Biochemist: The target is elongation factor Tu from Epilithonimonas: MERKPDFKAQITYFSSYKSGLTSPFSSGFRCVLRFPFINKDFFCIQNYIDTELVFPGENVTTNISVLDNIKDLYKGLDFELFLNTVKIGEGVITEVYLSSSST

The starting antibody Fv is: VH: EVQLVESGGGLVKPGGSLRLSCAASGFTFSSYYMHWVRQTPEKRLEWVATIGNDGNNKYFPDSVKGRFTISRDNAKNSLYLQMNSLRAEDTAVYYCARGMRRGIKLISAVLEVWGQGTTVTVSS VL: DIVMTQTPLSLSVTPGQPASISCKSSQRLVDHNGKTHLNWYLQKPGQSPQLLIYYVSDRASGVPDRFSGSGSGTDFTLKISRVEAEDVGVYYCMQALQYPFTFGGGTKVEIK

Computed backbone of the complex, before any changes:
């Protein structure tokens, strides 16, 4: 069962020095998504567009599916990513897909 | 025809420098992660460096970190390894290698295509 | 660093017989998604290494199905179901779970 993406983003994952993680992330990777203006964390699934692997410290373009209803997304919106309680990276929305637009 | 051709190897004294080149052809060079791997006289394989497809994301083992630098020129389809402060233990055949793609997606850590190698000898 | 240990150091095989090569890692090679980052390379006499197997069991393009990979955790095996003369060379396993990427010491396969 495939979930349709809500938005496309550019993500920078923190280096191993910062996150303590050494293993790569693969497409289908689940993590916690945090936006600065929403007082709620979301689970999300990442599907990398041009690569199957992203090592800590790398940048990637990804489709993101949020595992809850979400509104008011827009191009240029920043967000943070967490694995459990560890912040693993940051991103910016580059495209919002039709069902998730801010209108 | 996919080809990787290394050059720039030779005999050098300890403390010297060499610059290796890898000329790529037959594929879209700018779309692939590139690597250097060396093979010692004892036939052990040692990973030496990795560079991302756009020239970002550079990685080295501690044994060469600070002495070697990796770069690429995507307009010239060329990969480089600058080796400084060379030591006897750097003596090896140096291969360039191309990461894998499966469909449109990179599998950066799978070394799918290898060049023929260039020999570096570090000796008094 | 992850240490990769191959056994045996060499094999002498009668043509048409099977061969089995073991690779053990000093830690598990499984990533955050459950993918296992173990690859196999073959270096034929006088040639550069070539990719055989990635992700434990996925054959590279053009690799015959007599080559198969298996294993999990820290224990991995490359099998050749019926060894042919062209299979002679040194086989290397490699972990790509984390930097620095590391290779096993190699297993030389010869025809008896």

Every structure and effect on binding here is computed, not measured.

Numbering sequentially along each chain, what does heavy-chain Tyr59Thr do?

Structural biologist: Its predicted effect is neutral, so the starting design stays. In CDR-H2, the tyrosine lies against the target's Glu58 and hydrogen-bonds to it, whereas the shorter threonine makes no lasting contact. Heavy-chain Asn57 gains a hydrogen bond to the backbone of target Asn59, which may offset the loss.

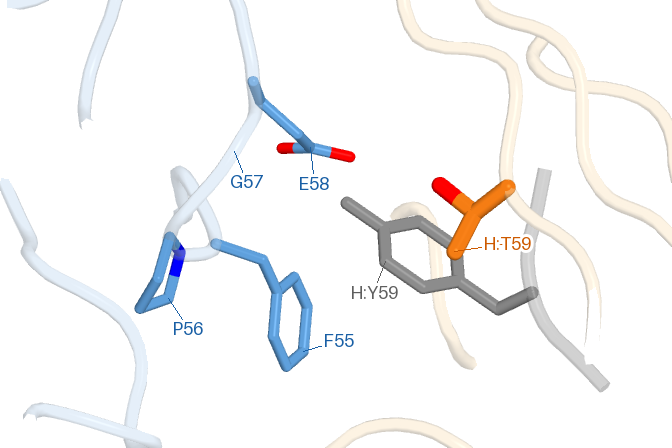
Heavy-chain Tyr59Thr near target Phe55 and Glu58, with the old side chain gray, the new one orange and target residues blue. Here and below, any dashes link polar atoms that lie close in one sampled model; the text counts only contacts that most of the models share.

Biochemist: What about heavy-chain Met100Lys together with Leu106Pro?

Structural biologist: The predicted effect is negative, and neither is kept. Within CDR-H3, Met100 has no stable contact, but the backbone of Leu106 hydrogen-bonds to target Asp50, Thr51 and Glu52. Proline lacks a backbone NH and could disrupt that pairing. However, the mutant cannot be placed reliably on the target, and either mutation could be responsible.

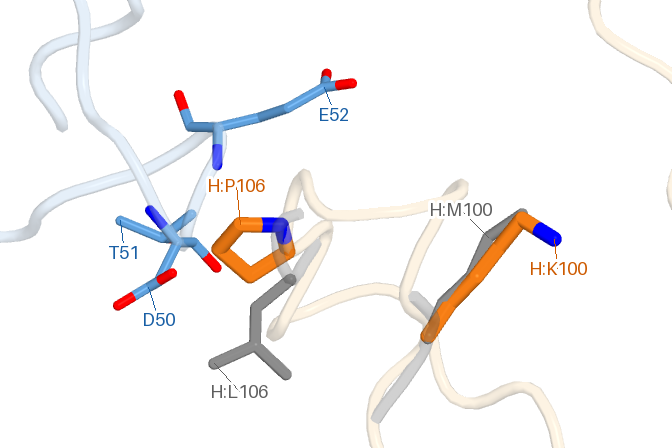
Heavy-chain Met100Lys and Leu106Pro, laid onto the earlier design's pose beside target Asp50, Thr51 and Glu52.

Biochemist: And heavy-chain Lys105Tyr with light-chain Asn33Leu?

Structural biologist: That pair has a strongly negative predicted effect and is dropped. Lys105, in CDR-H3, runs along target Ile49 through Glu52 and hydrogen-bonds to the backbone of Tyr48. Asn33, in CDR-L1, bonds to the backbone of target Ser26 and Ser27, which a leucine side chain cannot do. The mutant's binding geometry is uncertain, and this comparison cannot separate the mutations.

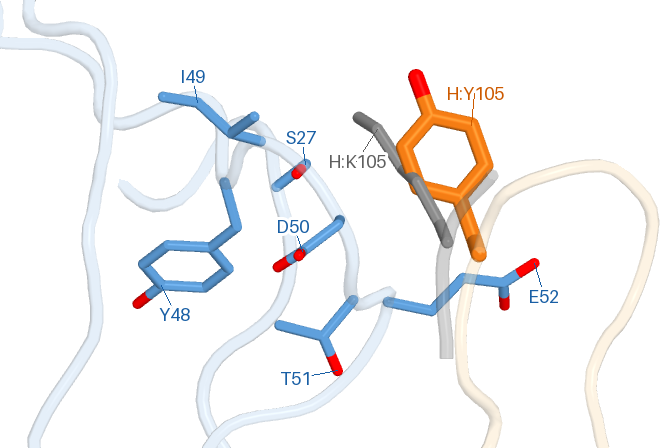
Heavy-chain Lys105Tyr with target Ser27 and Tyr48 through Glu52.

Biochemist: How does heavy-chain Leu106Arg fare?

Structural biologist: The predicted effect is positive, making this the best design so far. Arginine preserves leucine's backbone hydrogen bonds and its contact with target Thr51, and now also rests against Asp50. A long, positively charged side chain plausibly suits this acidic loop, although no salt bridge from it appears.

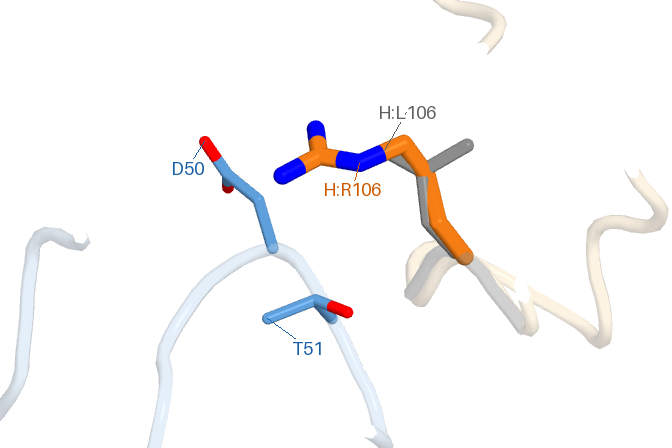
Heavy-chain Leu106Arg beside target Asp50 and Thr51.

Biochemist: From there, what follows from heavy-chain Arg106Lys plus light-chain Tyr99Arg?

Structural biologist: A negative predicted effect, so Arg106 and Tyr99 stay. Lysine keeps the backbone pairing and even forms a salt bridge with target Asp50. In CDR-L3, Arg99 still touches target Phe55, but may be a poorer partner for that ring than an aromatic tyrosine. Light-chain Asn33 also loses contacts with target Ser26. The cost cannot be assigned to either mutation alone.

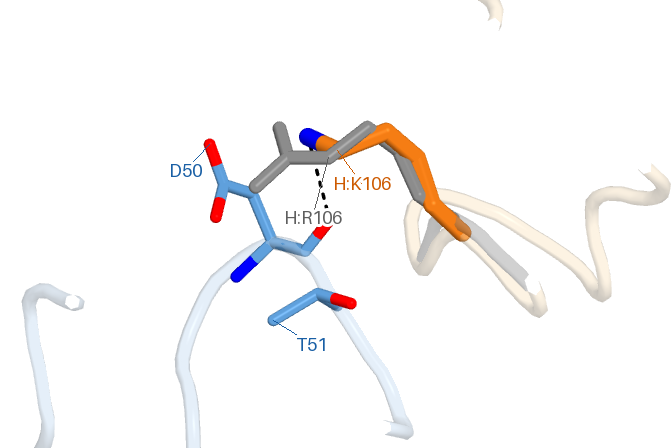
Heavy-chain Arg106Lys beside target Asp50 and Thr51.

Biochemist: What happens with light-chain Asp31Tyr?

Structural biologist: The effect is predicted to be strongly negative, and the aspartate stays. This CDR-L1 residue sits against target Pro24. A bulky ring may not fit there, but without a dependable model of the mutant complex, that remains an inference.

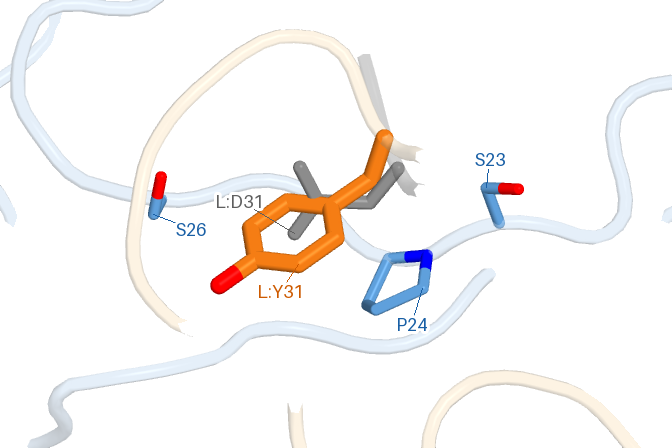
Light-chain Asp31Tyr near target Ser23, Pro24 and Ser26.

Biochemist: How about heavy-chain Asn56Ser with light-chain Asn33Ser?

Structural biologist: Together they have a positive predicted effect, and both join the best design so far. Heavy-chain position 56, in CDR-H2, makes no persistent contact either way. Light-chain Ser33 keeps the hydrogen bond to the backbone of target Ser26, gives up the bond to its side chain, and touches Phe29. Light-chain His32 gains contact with target Leu21, though contacts with Ser23 and Leu53 are lost. The smaller serine may let CDR-L1 settle better, but neither mutation can be credited separately.

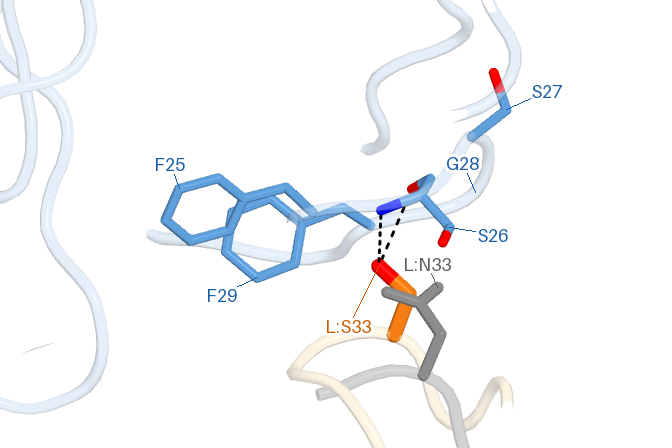
Light-chain Asn33Ser alongside target Phe25 through Phe29.

Biochemist: What does heavy-chain Ala109Asn do?

Structural biologist: Its predicted effect is strongly positive, and it is carried forward. Alanine at this CDR-H3 position touches only target Phe55, while asparagine reaches Leu53 as well. Heavy-chain Ile107 also regains contact with Leu53, and light-chain Tyr55 gains a hydrogen bond to target Glu52. The larger side chain seems to fill a gap and help its neighbours engage the same loop.

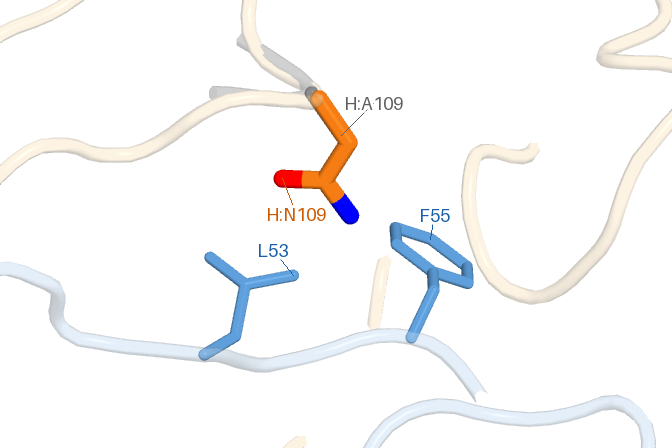
Heavy-chain Ala109Asn with target Leu53 and Phe55.

Biochemist: And heavy-chain Lys105Ser?

Structural biologist: Predicted binding is essentially unchanged, so lysine stays. At this stage it hydrogen-bonds to target Asn47 and the Tyr48 backbone, and lies along Ile49 through Glu52. Serine touches only Thr51, and heavy-chain Arg106 stops leaning on target Asp50. Those contacts apparently contribute little overall, perhaps because ordering a flexible lysine and stripping away its water carry a cost.

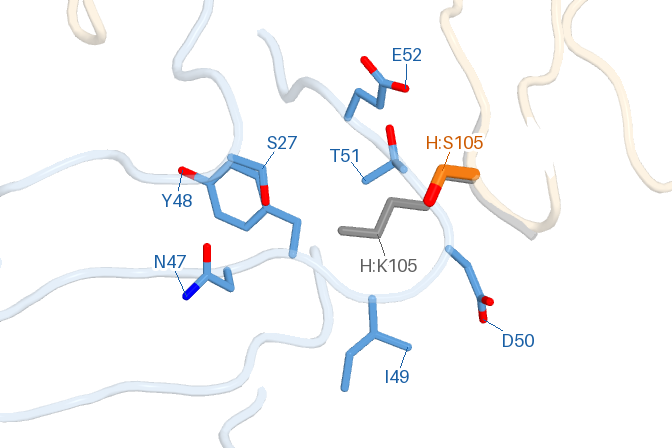
Heavy-chain Lys105Ser with target Ser27 and Asn47 through Glu52.

Biochemist: What comes of heavy-chain Asn57Tyr?

Structural biologist: The predicted effect is neutral, and the mutation is not adopted. Either residue at this CDR-H2 position meets target Glu58. Tyrosine adds a hydrogen bond to the backbone of target Asn59, while heavy-chain Arg106 loses its packing against target Asp50. An extra hydrogen bond need not bring a net gain.

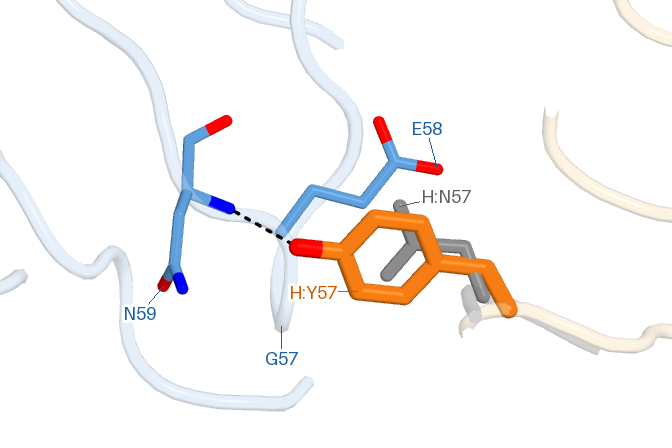
Heavy-chain Asn57Tyr near target Gly57, Glu58 and Asn59.

Biochemist: How does light-chain His37Asn compare?

Structural biologist: It comes out negative in the prediction, so histidine remains. The CDR-L1 ring rests against target Pro24, which asparagine only grazes, and the bond between light-chain Tyr55 and target Glu52 disappears. A ring probably offers proline a better packing surface than a small amide does.

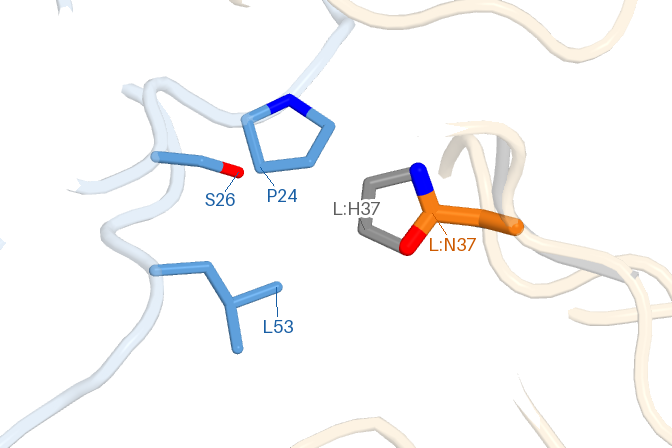
Light-chain His37Asn with target Pro24, Ser26 and Leu53.

Biochemist: What about light-chain Leu97Met?

Structural biologist: There is no appreciable predicted effect, and leucine is retained. Both hydrophobic side chains contact target Ser23 from CDR-L3, so they may do much the same job. Elsewhere, heavy-chain Tyr59 gains packing against target Glu58, while light-chain His32 loses a backbone hydrogen bond with target Pro24.

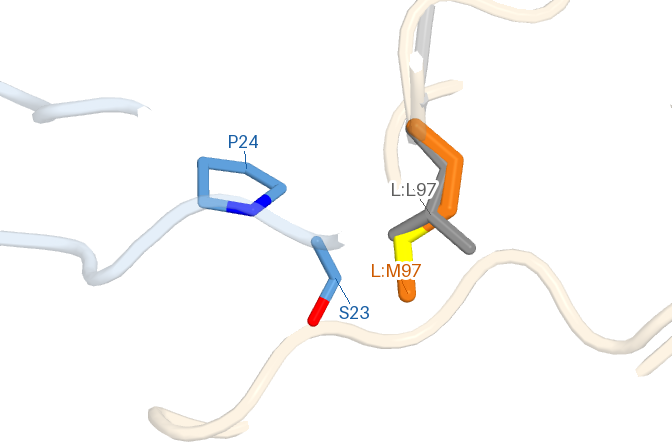
Light-chain Leu97Met beside target Ser23 and Pro24.

Biochemist: And heavy-chain Lys105Tyr on its own?

Structural biologist: Its predicted effect is neutral, leaving the best design so far unchanged. Tyrosine still lies along target Ile49 through Glu52, but lacks lysine's hydrogen bonds to Asn47 and Tyr48. This tolerance suggests that light-chain Asn33Leu drove the earlier pair's decline, although the surrounding design has changed since.

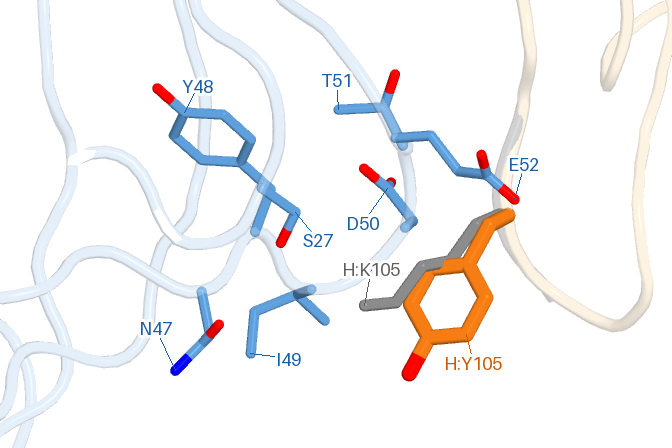
Heavy-chain Lys105Tyr with target Ser27 and Asn47 through Glu52.

Biochemist: What does heavy-chain Tyr33Asp do?

Structural biologist: Here the predicted effect is negative, so tyrosine stays. It hydrogen-bonds from CDR-H1 to target Glu58, whereas aspartate makes no sustained contact, probably being too short and sharing glutamate's charge. Target Glu52 also loses its salt bridge with heavy-chain Arg102 and its bond to light-chain Tyr55. A new bond from heavy-chain Lys105 to target Ser27 apparently does not compensate.

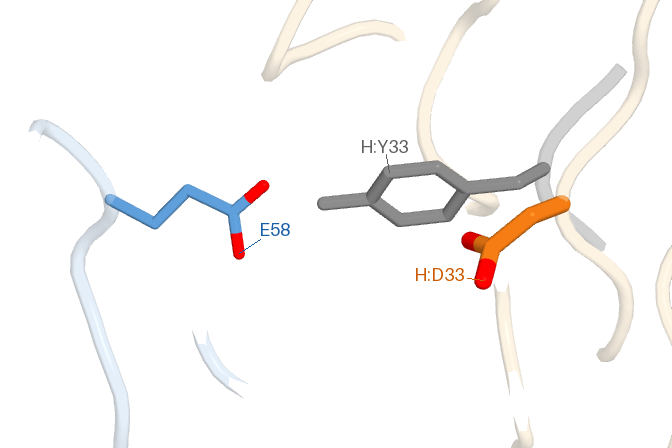
Heavy-chain Tyr33Asp near target Glu58.

Biochemist: How does heavy-chain Asn109Ser fare?

Structural biologist: The mutant is set aside, with a negative predicted effect. Serine keeps the contact with target Phe55 but, like alanine, misses Leu53. Heavy-chain Ile107 also leaves Leu53, and light-chain Tyr55 and His32 lose their bonds to target Glu52 and Pro24, respectively. Asparagine's advantage therefore seems to depend on reach, since polarity alone does not reproduce it.

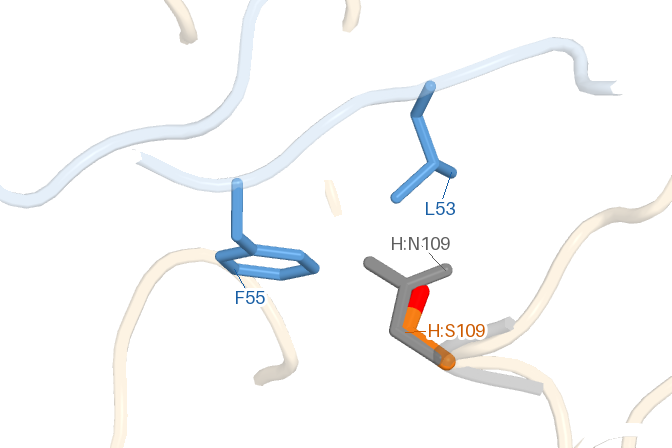
Heavy-chain Asn109Ser with target Leu53 and Phe55.

Biochemist: What happens with light-chain Tyr55Gly?

Structural biologist: The predicted effect is strongly negative, and tyrosine is kept. Glycine removes the CDR-L2 side chain that hydrogen-bonds to target Glu52, and may also leave a cavity or loosen the loop. No trustworthy arrangement of this complex emerges, so those explanations cannot be told apart.

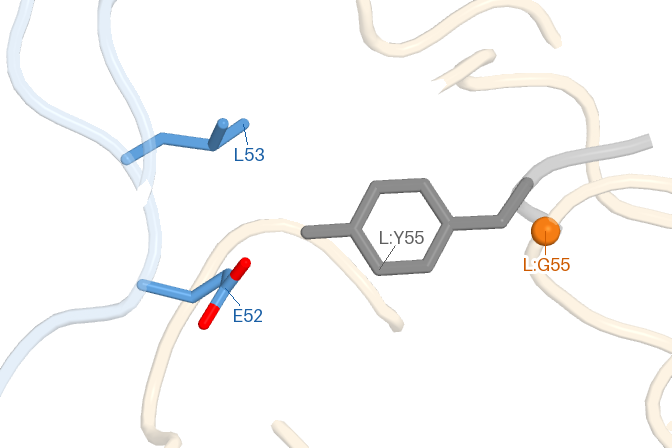
Light-chain Tyr55Gly near target Glu52 and Leu53.

Biochemist: Which design is best overall?

Structural biologist: The one carrying heavy-chain Asn56Ser, Leu106Arg and Ala109Asn with light-chain Asn33Ser. Their combined predicted effect is strongly positive relative to the start, and the interface is modelled with confidence. Its sequence is: VH: EVQLVESGGGLVKPGGSLRLSCAASGFTFSSYYMHWVRQTPEKRLEWVATIGNDGSNKYFPDSVKGRFTISRDNAKNSLYLQMNSLRAEDTAVYYCARGMRRGIKRISNVLEVWGQGTTVTVSS VL: DIVMTQTPLSLSVTPGQPASISCKSSQRLVDHSGKTHLNWYLQKPGQSPQLLIYYVSDRASGVPDRFSGSGSGTDFTLKISRVEAEDVGVYYCMQALQYPFTFGGGTKVEIK

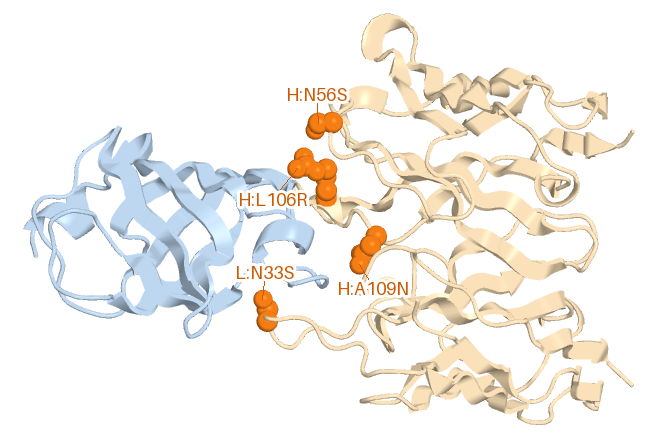
The whole final complex, with the target pale blue, the binder pale orange and side chains that differ from the start as orange spheres.

Biochemist: So what does this target want from a binder?

Structural biologist: Along the target's loop from Asp50 to Phe55, the predictions favor backbone pairing through heavy-chain position 106, with arginine preferred to leucine. They also favor heavy-chain Asn109, which spans target Leu53 and Phe55, and light-chain Tyr55, which joins heavy-chain Arg102 in holding target Glu52. Target Glu58 is better served by tyrosine than aspartate at heavy-chain position 33.

Around target Pro24 and Ser26, they favor compact, polar light-chain Asp31 and the ring of His37, with His32 nestled among the target's hydrophobic residues. Light-chain Ser33 is supported only as part of a pair. Heavy-chain positions 57, 59 and 105 and light-chain position 97 tolerate the single mutations tried.

The predictions argue against shrinking heavy-chain Asn109 or light-chain His37 and Tyr55, and against a bulky ring at light-chain position 31. On the weaker evidence of paired mutations, they also discourage heavy-chain Pro106 and light-chain Leu33 or Arg99.